# Nanobody mutations against a bacterial DUF3253 domain-containing protein

Target, the DUF3253 domain-containing protein: MPDDKIEIENINTPGRAGRVNRGKYLAMRDALLAVLPDRAPGLTVADAKQALLPRLPEELFPGGSTAGWWLKAVQLDLEAKGRIRRAALKPLHLYRVAD

Starting nanobody, numbered sequentially along its chain: QVQLQESGGGLVQAGDSLRLSCAASGRIGRIISMGWFRQAPGKEREFVAASDSTTSYADSVKGRFTISRNNAKNTVYLQMNSLKPEDTAVYYCVAEVALYDDSGIYFDVSDYWGQGTQVTVSS

Co-folded model of the target and the binder:
Amino acid sequence: MPDDKIEIENINTPGRAGRVNRGKYLAMRDALLAVLPDRAPGLTVADAKQALLPRLPEELFPGGSTAGWWLKAVQLDLEAKGRIRRAALKPLHLYRVAD
Amino acid sequence: QVQLQESGGGLVQAGDSLRLSCAASGRIGRIISMGWFRQAPGKEREFVAASDSTTSYADSVKGRFTISRNNAKNTVYLQMNSLKPEDTAVYYCVAEVALYDDSGIYFDVSDYWGQGTQVTVSS
Repeated sequence: MPDDKIEIENINTPGRAGRVNRGKYLAMRDALLAVLPDRAPGLTVADAKQALLPRLPEELFPGGSTAGWWLKAVQLDLEAKGRIRRAALKPLHLYRVAD
Repeated sequence: QVQLQESGGGLVQAGDSLRLSCAASGRIGRIISMGWFRQAPGKEREFVAASDSTTSYADSVKGRFTISRNNAKNTVYLQMNSLKPEDTAVYYCVAEVALYDDSGIYFDVSDYWGQGTQVTVSS
């Protein structure tokens, strides 16, 4: 083990992976997917962050610390995997890809 | 890779103040956050404060402790006021760091921990 890590992608750098804490990644991923609408245009990144903060485990994100960085990391991975998309608005909006 | 060095601990009386410092060195990359945890004898390590784009505090220290950061020096500070015997613990600095390769792509994000500095508050 570095088994407490998970590889994640970044839509801006296809084919390259980073290694991040598995627990923090999964918690942020689940929280983000829970709050995003399943159709365009979705939510702004700021509104998604506000909505997901109460869903984050306190022991992993004490007082919401680091949530902004982890939201961005998870966003870029989920976009690379086709799980979420951007709507080209100002400010940027995110939504889940419908099943 | 990243080393964290705490300083500023010591023995004080209840009501006194202390200021802890923690400096990061080595291959720092991008520091996502720096913060403090503490561990009293026989207890589990608990969160105290963290600084990223904002600040976060454990309820037990809100209003008494203030975290601040000097990004140019890769240093975090913990100002501890109105200290109580319950604040007695080893205080550990922690940093979450993203390491980047020469192409500017991160390849690892990990937590790094200092060795700890003892704070003892007598009544």

All structures and binding effects here are model predictions, and experiments might show otherwise.

## I105H

Which way does predicted binding move with the CDR3 mutation I105H?

Result: Essentially nowhere, so the starting design remains the parent, the best design so far. I105 packs against target loop residues T13 and R16. Histidine still touches R16 and hydrogen-bonds to T13 and the A17 backbone, but binder D101 loses its salt bridge to R16, perhaps offsetting the gain.

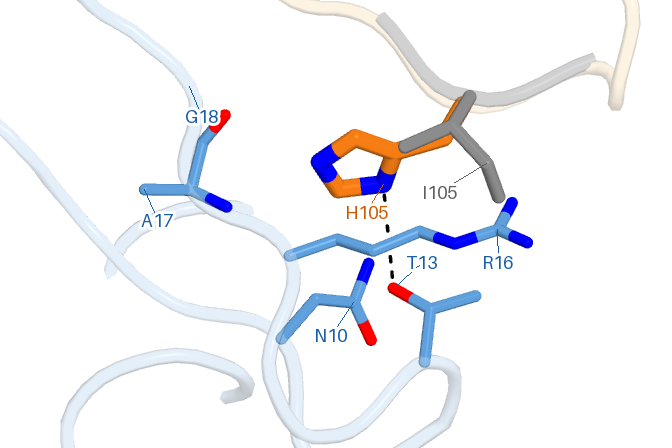
I105H near T13, R16 and A17, with the old side chain gray, the new one orange and target residues blue. Only one of the repeated predictions is pictured each time, with dashes for its possible hydrogen bonds; the text goes by what most predictions agree on, which may be fewer bonds.

## S103R and S110P

Imagine a candidate differing from the parent only by S103R and S110P in CDR3. How does its predicted affinity compare?

Result: It is lower. In the parent, S103 grazes target R16 and S110 hydrogen-bonds to target K5. The candidate cannot be placed reliably; charge repulsion from arginine or proline's lost hydroxyl could be responsible.

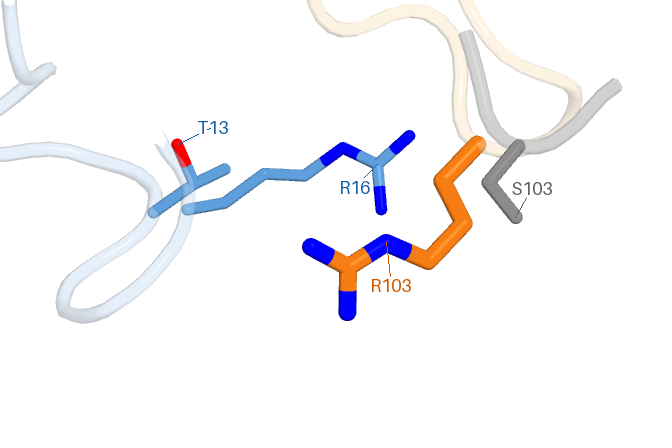
S103R beside target T13 and R16.

## D111N

If we make D111N in CDR3, do we lose predicted affinity?

Result: No, it is about the same, and the parent stays. D111 only brushes target K24, so its charge may matter little here, though the candidate's pose is uncertain.

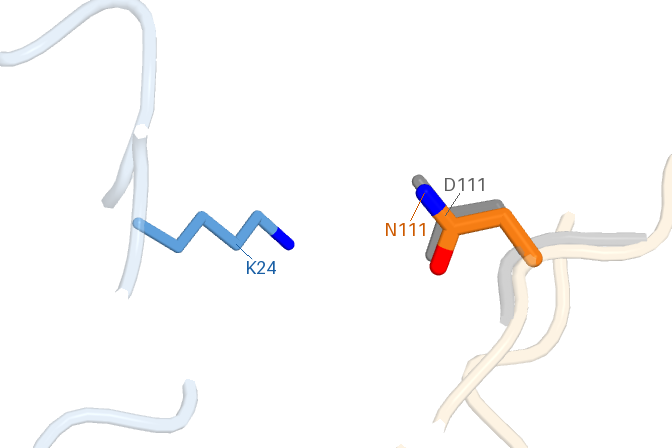
D111N laid onto the parent's pose, near target K24.

## D52E and S56D

Do D52E and S56D in CDR2 give better predicted affinity than the parent's?

Result: No, poorer. D52 and S56 hydrogen-bond to the target backbone at T66 and G63, respectively. Extra length at 52 or negative charge at 56 may disturb this fit, but no dependable pose emerges.

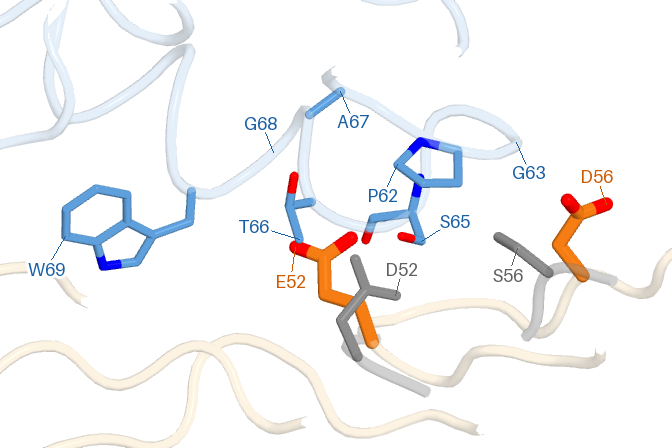
D52E and S56D by the target's P62–W69 stretch.

## I105Q

Which better describes the I105Q candidate in the model: stronger than the parent, or weaker?

Result: Neither, so it is set aside. Glutamine keeps the packing on target T13 and R16, reaches N10, and hydrogen-bonds to N10 and T13. These bonds may merely replace bonds to water.

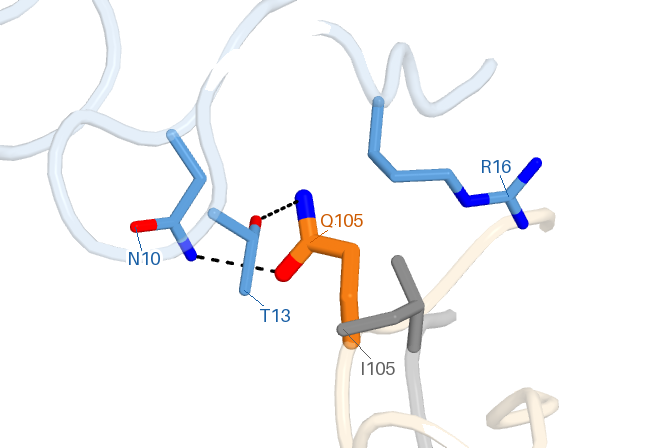
I105Q with target N10, T13 and R16.

## F107Y

Is the CDR3 candidate F107Y predicted to bind more strongly or more weakly?

Result: About on par, and the parent stays. Both residues pair backbone to backbone with R19 in a target strand, and the added hydroxyl finds no target partner.

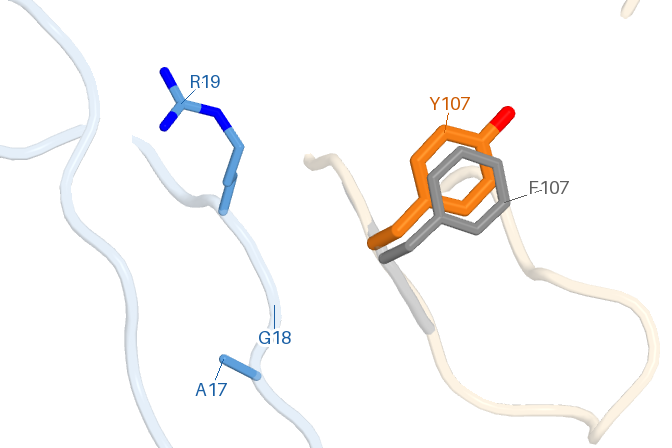
F107Y alongside target A17, G18 and R19.

## I105N

In which direction does I105N shift predicted binding?

Result: There is no clear shift, and it is not adopted. The shorter asparagine packs on target T13 but no longer on R16. With histidine and glutamine also neutral, position 105 appears tolerant.

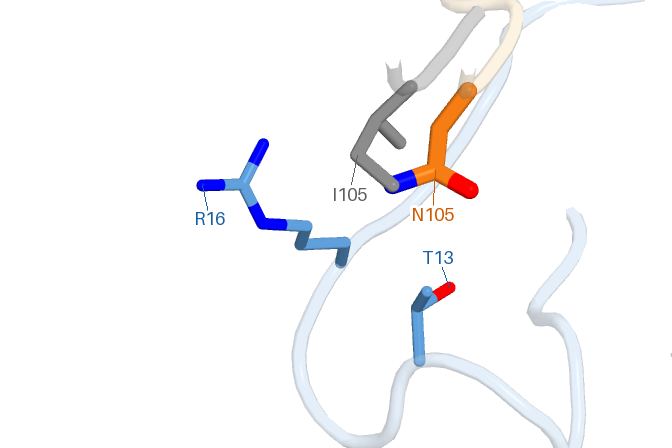
I105N near target T13 and R16.

## I32F

Suppose only I32F, in CDR1, separates a candidate from the parent. How does modelled affinity compare?

Result: It is lower. I32 rests against target T66 and the helix residue W69. An aromatic ring may be too bulky there, although the candidate's placement is unresolved.

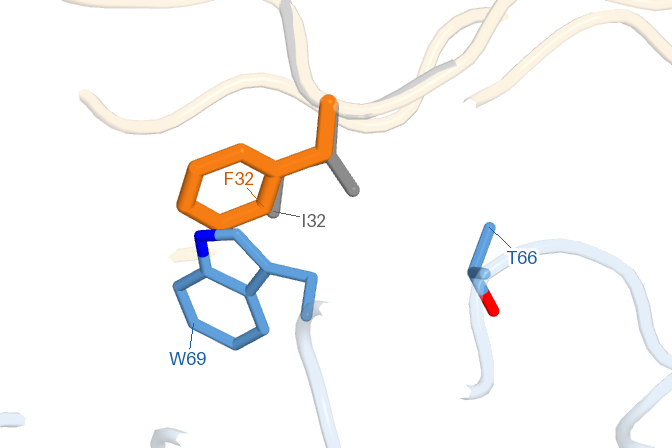
I32F overlaid on the parent's pose, with target T66 and W69.

## S56R and D108E

Do S56R in CDR2 and D108E in CDR3 cost predicted affinity?

Result: No, we gain it, and this candidate becomes the parent. R56 keeps serine's contacts with target G63 and adds packing on S65. The longer E108 keeps the salt bridge to target K5 and also packs on R19.

Nearby, binder I105 and F107 gain backbone hydrogen bonds with target A17, while Y106 trades G18 for A17. Binder I105 leaves T13, and D101 loses its bridge to R16. Closer backbone pairing may help, but neither mutation can be credited alone.

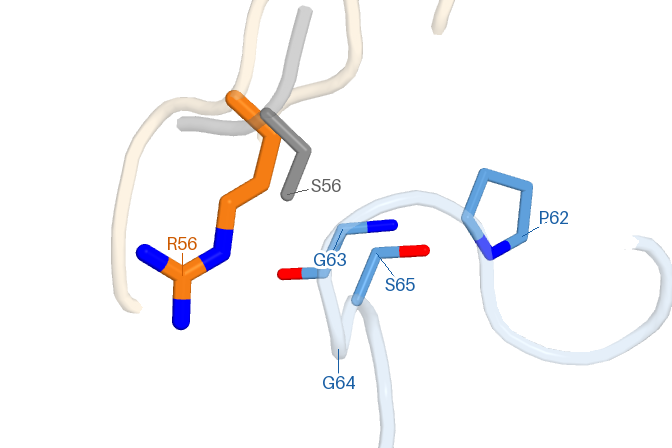
S56R against target G63, G64 and S65.

## E96W

Does E96W in CDR3 improve on the new parent's predicted affinity?

Result: No, it is poorer. E96 forms a salt bridge with target K24 and both hydrogen-bonds to and packs against W70, both helix residues. The candidate has no trustworthy pose, but tryptophan cannot supply that negative charge.

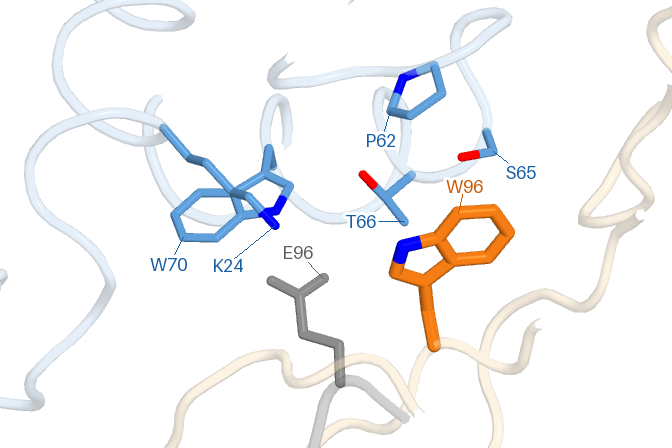
E96W near target K24, T66 and W70.

## E96Y

Is E96Y better described as a stronger or a weaker predicted binder?

Result: A far weaker one, again without a settled pose. Tyrosine can hydrogen-bond but cannot replace the salt bridge to target K24. Both aromatic substitutions suggest this site prefers a slim, acidic side chain.

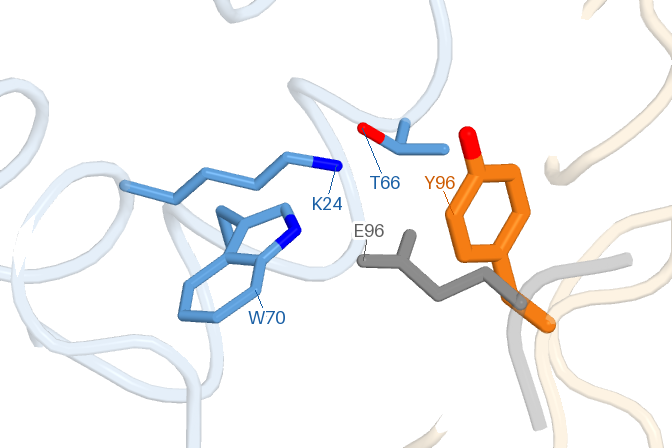
E96Y facing target K24, T66 and W70.

## I32S

Does the I32S candidate come out stronger or weaker in the model?

Result: Far weaker, with no reliable placement. Small, polar serine probably forfeits isoleucine's hydrophobic packing on target W69. Together with I32F, this suggests a need for a medium-sized nonpolar residue.

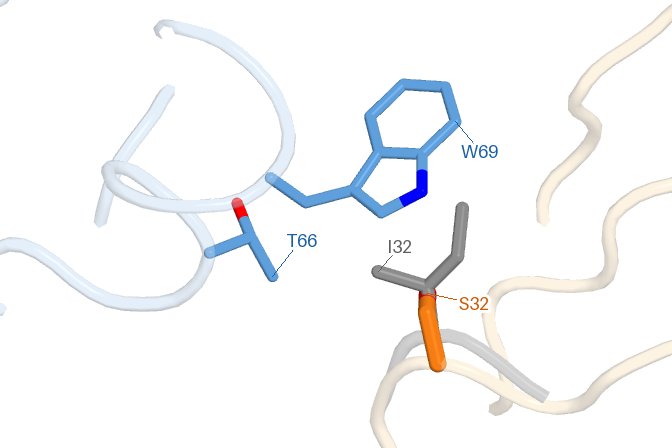
I32S superimposed on the parent's pose, beside target T66 and W69.

## V109Q

For V109Q in CDR3, which way does computed binding go?

Result: Upward, making this the parent. Glutamine retains valine's backbone hydrogen bonds to target K5 and R19 and its packing on V20 and W69. It also reaches W70 and hydrogen-bonds to the N21 backbone, so length and a polar tip seem useful.

Binder F107 now packs on target V20 and W69, and binder D111 forms a salt bridge with K24. Binder E96 stops packing on W70, and I105 loses its backbone bond to A17.

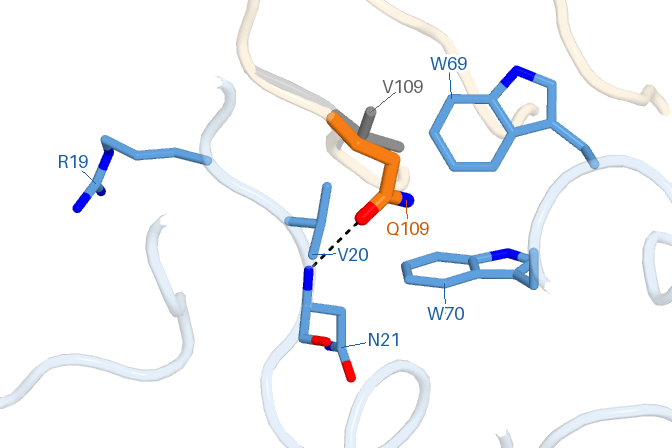
V109Q among target V20, N21, W69 and W70.

## F107W and Q109P

Picture the parent with just F107W and Q109P added. How does its expected affinity compare?

Result: It is far lower. Both parent residues pair with the target's R19 backbone and pack on V20 and W69. Proline lacks the backbone NH used in such pairing, and tryptophan may crowd the site. The pose is uncertain, and either could be responsible.

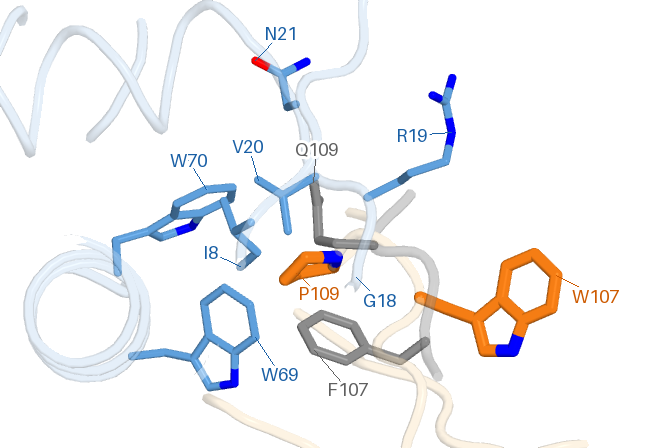
F107W and Q109P near target R19, V20, W69 and W70.

## S53T

If we make S53T in CDR2, does predicted affinity fall?

Result: No, it rises, and the mutation is carried forward. Neither residue touches the target steadily. Binder Y106 gains a hydrogen bond to target R16, but the contacts do not explain how.

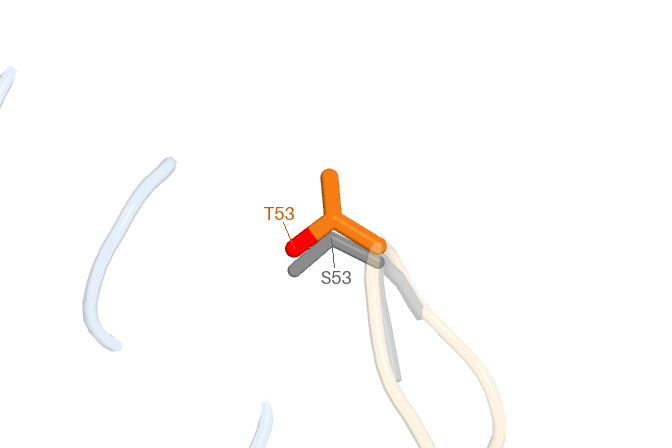
S53T, with no target residue close enough to draw.

## Y106F and F107D

Do Y106F and F107D in CDR3 give better modelled affinity?

Result: No, poorer. Position 106 loses its hydrogen bonds to target E7 and R16, and its ring shifts toward I8, V20 and W69. D107 keeps the backbone pairing with target R19 but loses that with A17, along with phenylalanine's packing. New contacts elsewhere, including binder D101's restored bridge to R16, apparently do not compensate. The mutations' separate effects are unknown.

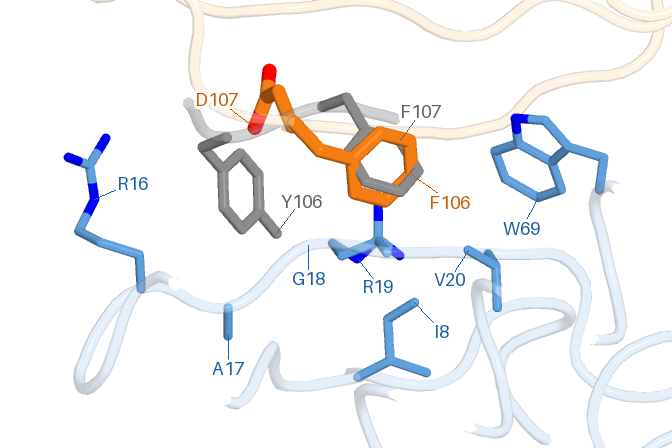
Y106F and F107D near target I8, R16, R19, V20 and W69.

## T54G and V97T

With T54G in CDR2 and V97T in CDR3, is the candidate a stronger or weaker predicted binder?

Result: A stronger one, and it becomes the parent. Neither position contacts the target consistently, before or after. Binder R56 and Y106 lose hydrogen bonds to target G63 and R16, respectively, so the contacts leave this gain unexplained.

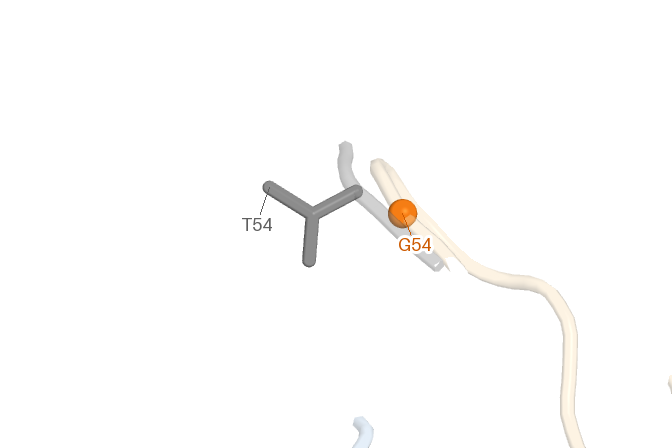
T54G, with no target residue near enough to show.

## What the predictions favor

The best design carries S53T, T54G, S56R, V97T, D108E and V109Q. It is predicted to bind far better than the start, with a confidently modelled interface.

Its sequence: QVQLQESGGGLVQAGDSLRLSCAASGRIGRIISMGWFRQAPGKEREFVAASDTGTRYADSVKGRFTISRNNAKNTVYLQMNSLKPEDTAVYYCVAETALYDDSGIYFEQSDYWGQGTQVTVSS

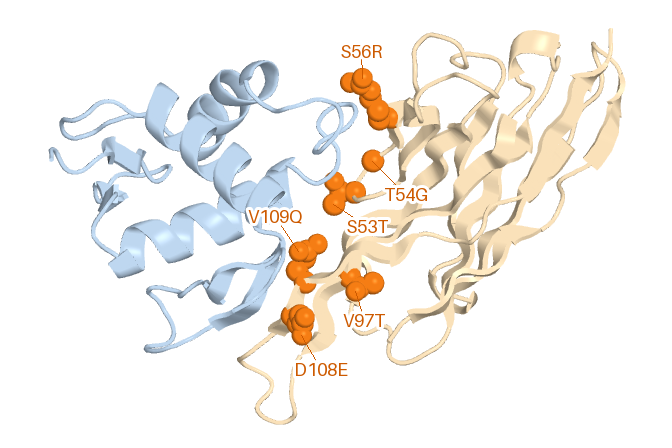
The final complex, with the target pale blue, the binder pale orange and side chains that differ from the start as orange spheres.

The predictions favor a CDR3 that pairs with the target backbone at A17 and R19, through binder positions 107 and 109. The ring of F107 covers target V20 and W69, while the long, polar Q109 reaches N21 and W70. Binder Y106 packs along target R16–R19 and hydrogen-bonds to E7.

Acidic residues suit the target's positive charges: binder E96 and D111 meet K24, and E108 meets K5 and R19. Medium-sized, nonpolar I32 suits target T66 and W69. Binder D52, S110 and framework F47 hold target T66, K5 and P62, respectively. Position 105 accepts several polar replacements without predicted benefit.

The predictions argue against aromatics at 96 and against phenylalanine or serine at 32. The pairs S103R/S110P, D52E/S56D, F107W/Q109P and Y106F/F107D are also best avoided, although the responsible mutation in each remains unknown.